Engineer: How does a small helical binder cover a surface where tryptophans and leucines lie among positively charged side chains? The target is a DUF7079 domain-containing protein from an unclassified Pseudomonas.

Target sequence: MIDRERLWLDIAELWLDTEQDEAALRHLAAVLRASGLSREELNAIYLFEVAPLVWPNCWSVAGVWSGFEPSWLIAQCRRNQQRGGWHRLKCRLLRWPMTYANREDWQRVMHML

Starting minibinder, 72 residues: QRRPKRYARAMRRLLDALENGGSPDEVSELFRDLRYNYELALADMRDEDDYAEVAEVFREAEELYRRYIRSQ

Backbone model:
Amino acid sequence: MIDRERLWLDIAELWLDTEQDEAALRHLAAVLRASGLSREELNAIYLFEVAPLVWPNCWSVAGVWSGFEPSWLIAQCRRNQQRGGWHRLKCRLLRWPMTYANREDWQRVMHML
Amino acid sequence: QRRPKRYARAMRRLLDALENGGSPDEVSELFRDLRYNYELALADMRDEDDYAEVAEVFREAEELYRRYIRSQ
């Protein structure tokens, strides 16, 4: 059974400095399909839980990318999951700078589901 | 790509001030900074889909700002 912690880890890899090839995107799609979550729920995890954690310092602080220590990432995504409406509003209004680098890849994955 | 970062910083500062009850003067200055950086980001954009998305989010931020000022 795919749990949310696995989803956080796998989705976060979209922000790694290495470009994602087709095989990587197909693998991510398979993980997301196995979760049983709707496209809407998966989009919410991407935008509200993972993106706000990994984007802000992804290239201004190289250590954030190399700091994808799993237990740290899981703890921070869990905090984001529990945040209220101001957090979600900020994520919606910041969605372009947070996701522009991989939104095409994300859309391709969503179409593979 | 310095302009997505400046725009993001300006947006975050405005939204934080709205959340924390910033003074009308502070919030107005932060909105002007956001608009300036929004216009710079648009001038550098080449992808039409990005243009439309950024214009939509700026319009939403502008509406939020106007509601806040009217409530003060």

Analyst: It has to bury greasy surface without cutting charged groups off from water or a partner. Every structure and outcome here is a computational estimate, and none has been measured. Each design is built on the best so far, the reference, and compared with it.

Engineer: What does A41L do? That helix 2 alanine has no steady contact with the target.

Analyst: It gives a predicted gain and becomes the reference. Leucine reaches target W96, and covering that ring probably outweighs the contacts lost between binder Y7 and target W96, and between binder E56 and V57 and target R95.

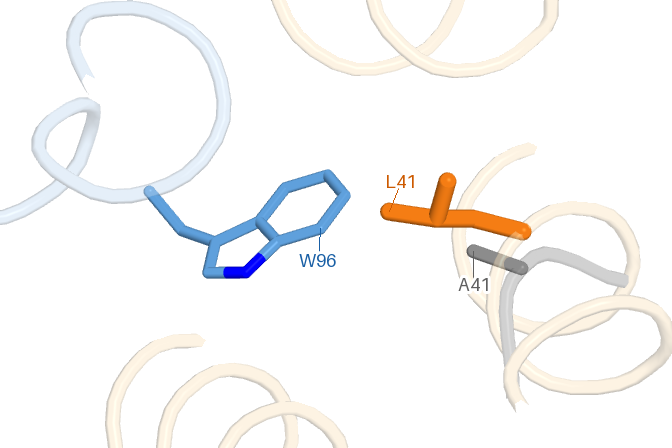
A41L beside target W96, with the old side chain in gray, the new one in orange and target residues in blue. Here and below, any dashes link polar atoms that lie close in one sampled model; the discussion ignores those that don't recur across predictions.

Engineer: And M11Q? This helix 1 methionine rests on target L93 and L94.

Analyst: The calculation strongly disfavors it. Glutamine still meets both leucines and even hydrogen bonds to the backbone of target L93. That bond probably cannot repay the cost of burying a polar amide.

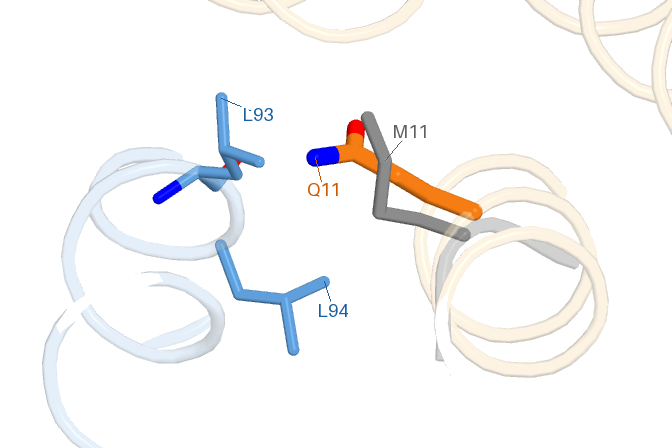
M11Q with target L93 and L94.

Engineer: In helix 1, A8 sits against target W55 and P97. What about A8G?

Analyst: The prediction is essentially unchanged, and the reference stays. Glycine only grazes target W55, L94 and P97, so the alanine methyl seems to contribute little.

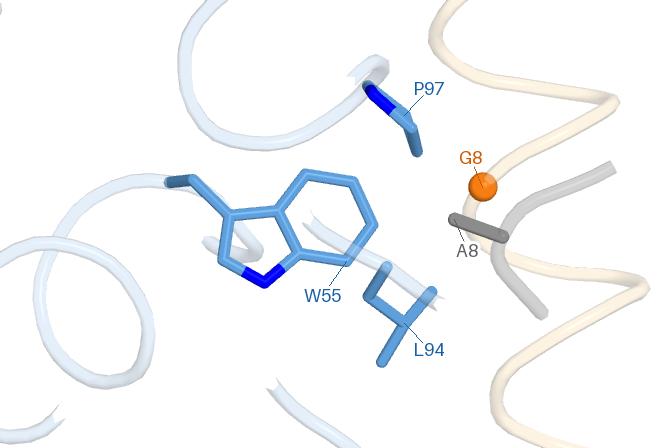
A8G with target W55, L94 and P97.

Engineer: Take E19V, L41F and V57I together. E19 in helix 1 touches target W86 and forms a salt bridge with target K90. L41 covers target W96, and V57 in helix 3 meets target L93.

Analyst: That is a large predicted loss. The new residues keep those hydrophobic partners, and isoleucine adds target R95, but target K90 loses its salt bridges to binder positions 16 and 19. Lost charge pairing or crowding could be responsible, though no single change can be blamed.

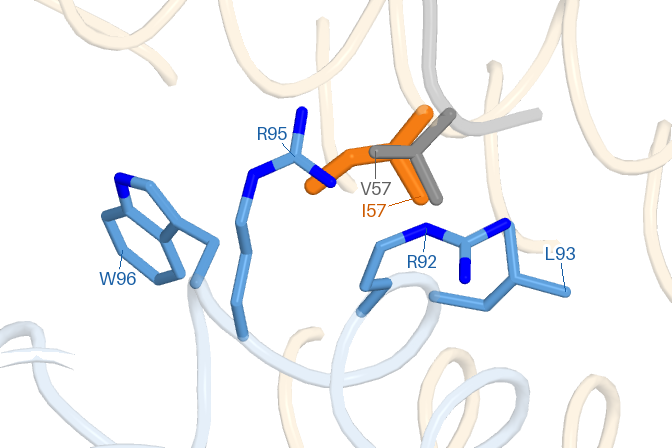
V57I with target R92, L93, R95 and W96.

Engineer: What about Q1S, K5F and V57A? The terminal Q1 has no steady partner, K5 in helix 1 brushes target W55 and P56, and V57 lies on target L93.

Analyst: The modelled interaction gets stronger, and all three changes join A41L in the reference. Phenylalanine settles against target W55, alanine keeps target L93, and serine stays free. Binder D50 also gains a salt bridge to target R103, and binder E53 shifts its packing from target R95 to W96. The aromatic contact is a plausible contributor, but this design does not isolate it.

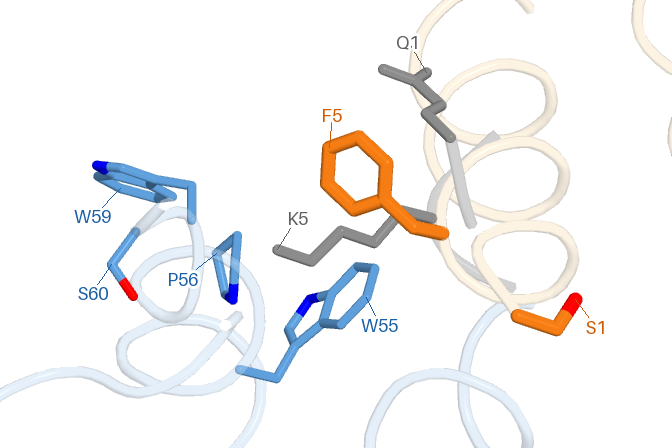
K5F and Q1S with target W55, P56, W59 and S60.

Engineer: How does M11R fare, replacing the methionine on target L93 and L94?

Analyst: By the model, it is much less likely to bind. No reliable arrangement emerges, so its contacts are unknown. A charge probably suits that leucine patch poorly.

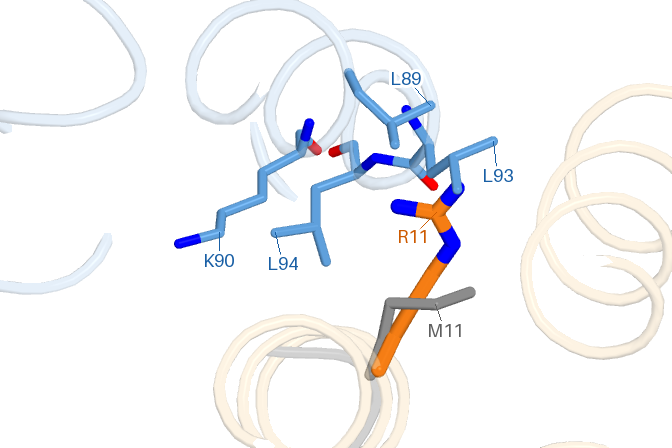
M11R laid onto the reference pose, with target L89, K90, L93 and L94.

Engineer: Consider L15T, M45Y and A61D. L15 in helix 1 lies against target K90 and L93, the loop residue M45 meets target W96, and A61 in helix 3 just reaches target L93.

Analyst: They are predicted to destabilize the complex greatly, and the binder cannot be placed with confidence. Threonine offers less greasy surface, aspartate may bring a charge near a leucine, and tyrosine may not fit. Any of these could matter.

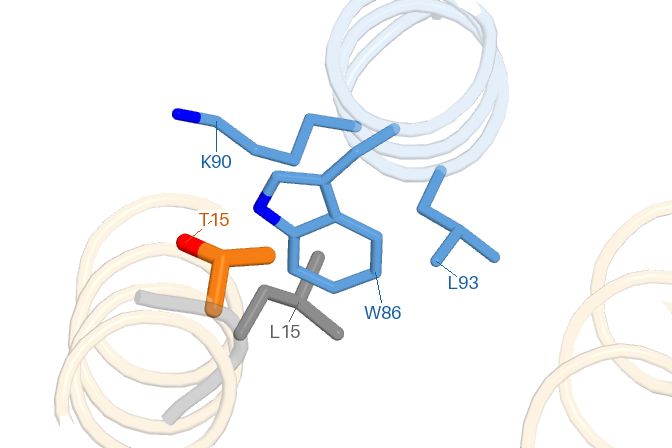
L15T with target W86, K90 and L93.

Engineer: What if the methionine touching target L93 and L94 becomes isoleucine, M11I?

Analyst: The modelled interaction gets weaker. Isoleucine holds target L94 but loses L93, and binder Y7 comes off target P97. Hydrophobicity alone seems insufficient here; methionine's long, flexible chain probably spans the two leucines better.

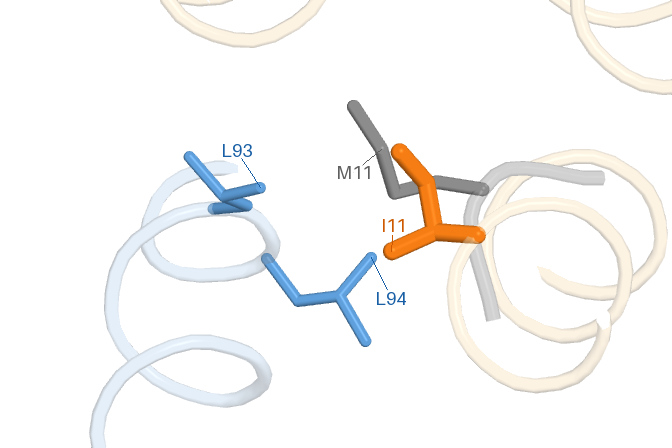
M11I with target L93 and L94.

Engineer: How about A8S, R12K and A61I? A8 contacts target W55 and P97, R12 in helix 1 is near the like charge of target K90, and A61 skims target L93.

Analyst: The calculation disfavors this design. Serine keeps alanine's partners, lysine brushes target L94, and isoleucine rests on target L93, but binder F5 leaves target W55. That loss, or a hydroxyl in a nonpolar spot, may outweigh the added packing.

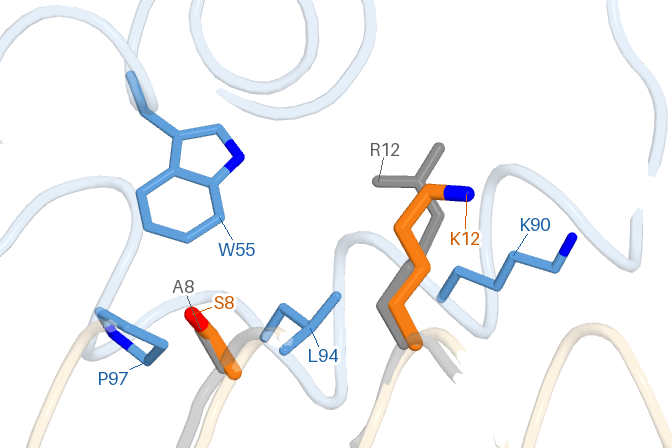
A8S and R12K with target W55, K90, L94 and P97.

Engineer: Now L15R, L18K and E19K, all in helix 1. L15 touches target K90 and L93, L18 and E19 touch target W86, and E19 pairs with target K90.

Analyst: The predicted loss is large, with no dependable bound geometry. The changes replace two leucines and an acid with positive charges near target K90, so repulsion and lost hydrophobic contact are both plausible.

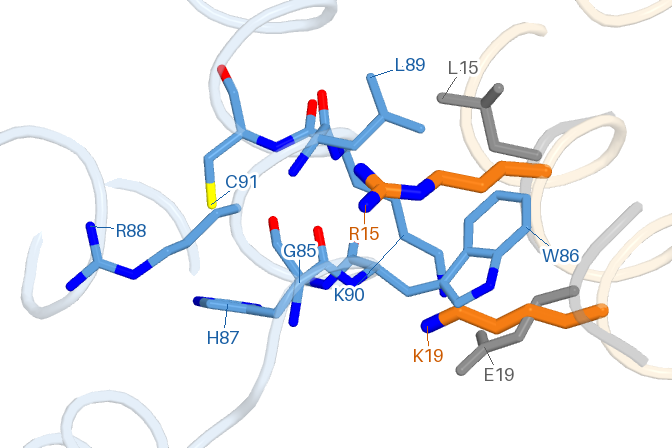
L15R and E19K laid onto the reference pose, with the target stretch from G85 to C91, including W86 and K90.

Engineer: What does F5H do to the ring lying on target W55?

Analyst: The calculation sees little difference, so the reference keeps phenylalanine. Histidine also lies on target W55, which suggests that a smaller, more polar ring can serve.

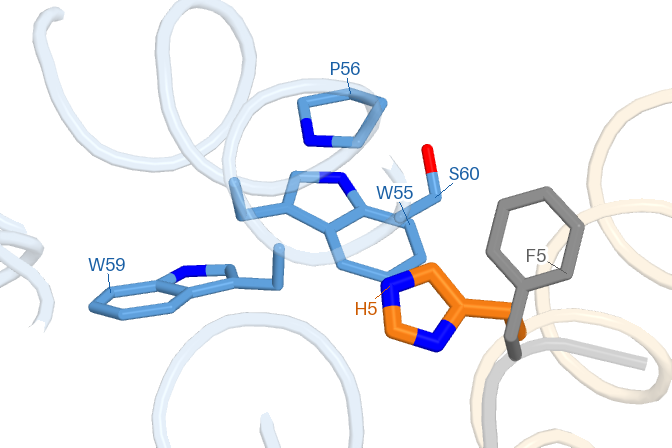
F5H with target W55, P56, W59 and S60.

Engineer: And F5L, Y7F and E53F? In helix 1, F5 meets target W55 and Y7 meets target P97. E53 in helix 3 touches target W96 and forms salt bridges with target R95 and R103.

Analyst: This design is less likely to bind, by the model. Leucine keeps target W55, but binder F7 has no steady partner. Binder F53 lies against target R95 and W96 without the salt bridges. Losing those is a reasonable explanation, although the other changes may share the cost.

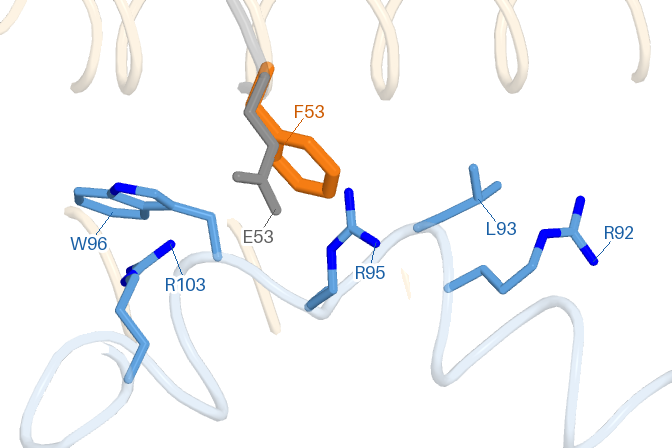
E53F with target R92, L93, R95, W96 and R103.

Engineer: A61 makes only glancing contact with target L93. What happens with A61N?

Analyst: The modelled interaction holds about level, and the change is not kept. Asparagine's contact is just as light, so it can probably remain mostly in water.

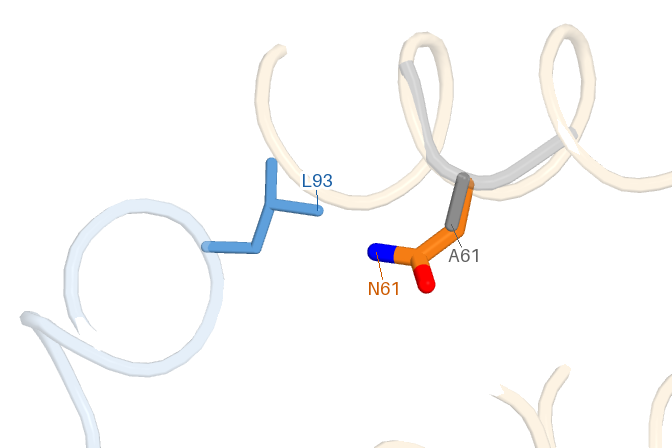
A61N with target L93.

Engineer: What about R12S, replacing the arginine near positively charged target K90?

Analyst: There is no clear predicted gain or loss, and the reference stands. Serine grazes target L94. The neighboring like charges apparently cost little, perhaps because water screens them.

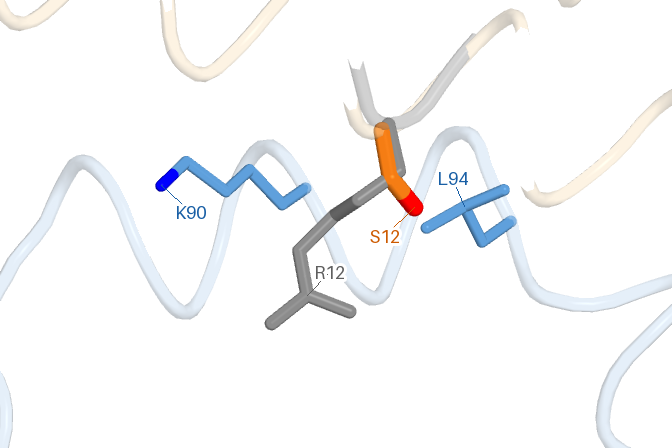
R12S with target K90 and L94.

Engineer: E60 in helix 3 forms a salt bridge with target R92 and leans on target L93. How does E60A compare?

Analyst: It comes out about even in the calculation, so glutamate stays. Alanine loses the bridge and only skims target L93. An exposed ion pair may be worth little more than the hydration it replaces.

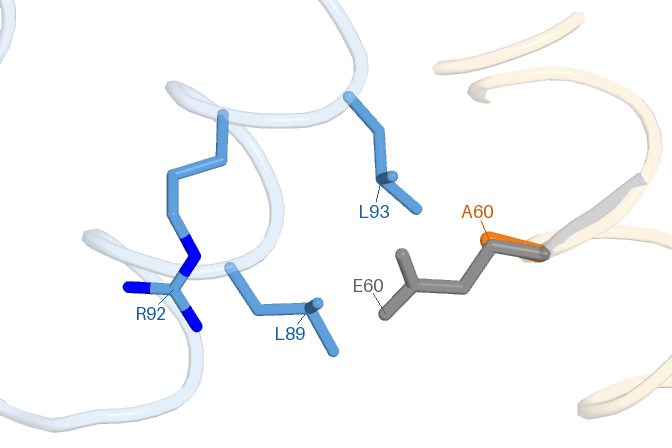
E60A with target L89, R92 and L93.

Engineer: Take L15V, D16L and E19Y in helix 1. L15 lies on target K90 and L93, both acids pair with that lysine, and E19 also touches target W86.

Analyst: They are predicted to destabilize the complex. Valine meets target W86 and K90 but loses L93, tyrosine keeps target W86, and the new leucine finds no steady partner. Binder E60 also leaves target L93 and trades R92 for R95. Removing both acids and uncovering target L93 are the likely costs.

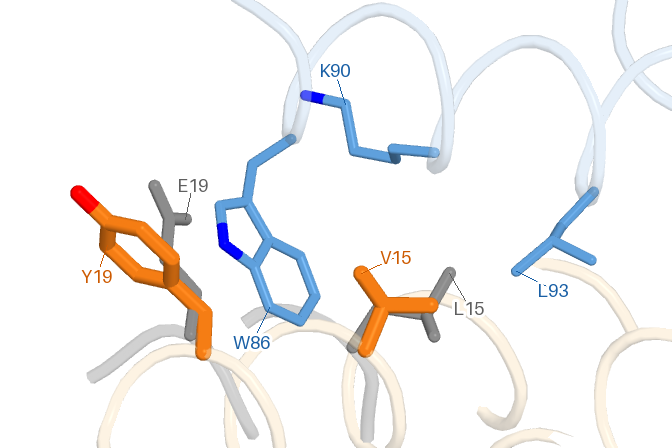
L15V and E19Y with target W86, K90 and L93.

Engineer: And L18V, where the leucine rests against target W86?

Analyst: It is neutral by the model and is not carried forward. Valine still reaches that tryptophan, and binder L64 now joins it, perhaps making up for the shorter side chain.

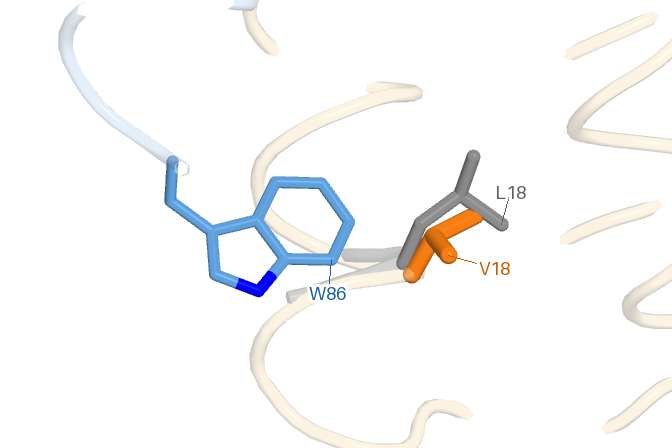
L18V with target W86.

Engineer: What about E19D, A57I and L64N? E19 engages target W86 and K90, A57 sits on target L93, and L64 in helix 3 lightly contacts target L89 and L93.

Analyst: The result is a predicted loss. Aspartate keeps both partners and the salt bridge, isoleucine adds target R95, and asparagine stays peripheral, so the local contacts do not explain it. Elsewhere, binder F5, Y7 and D50 lose target W55, P97 and R103, respectively, which may mean the binder shifts.

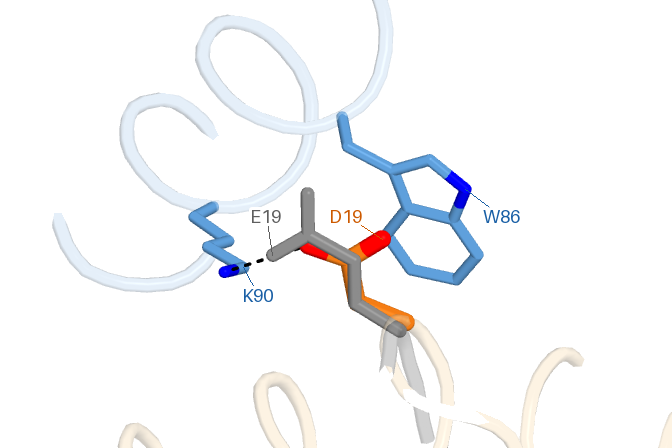
E19D with target W86 and K90.

Engineer: Which design is best overall?

Analyst: The reference carrying Q1S, K5F, A41L and V57A. The calculation strongly favors it over the start and predicts its interface with confidence.

Final sequence: SRRPFRYARAMRRLLDALENGGSPDEVSELFRDLRYNYELLLADMRDEDDYAEVAEAFREAEELYRRYIRSQ

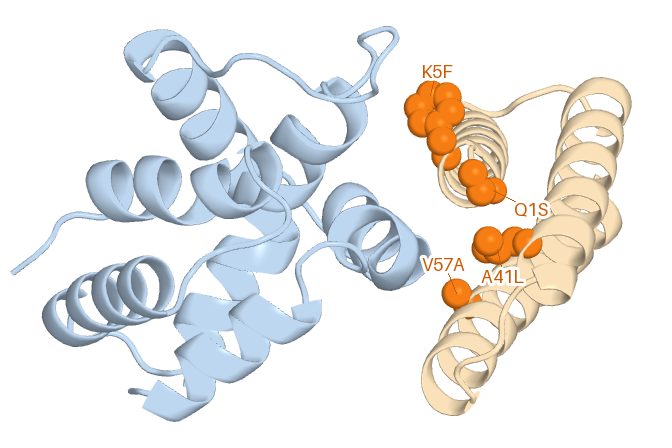
The whole final complex, with the target in pale blue, the binder in pale orange and the side chains changed by Q1S, K5F, A41L and V57A as orange spheres.

Engineer: So what does this target want from a binder?

Analyst: The predictions favor a fitted hydrophobic center bordered by acids. Binder M11 spans target L93 and L94, and polar, charged and branched replacements are all disfavored, with isoleucine costing least. Binder L15 and A57 also cover target L93. Leucine at binder position 41, the one predicted gain traced to a single change, joins binder P4, M45, D50, E53 and V54 around target W96. At binder position 5, either phenylalanine or histidine suits target W55.

Around that center, the predictions favor keeping binder D16 and E19 beside target K90, D50 beside target R103, and E53 between target R95 and R103, although that evidence comes from combined changes. There is more freedom at binder positions 8, 12, 18, 60 and 61, where each change made alone is about neutral. By the model, the things to avoid are polar or charged groups against the target's central leucines, a cluster of positive charges facing target K90, and trading those acids for greasy side chains.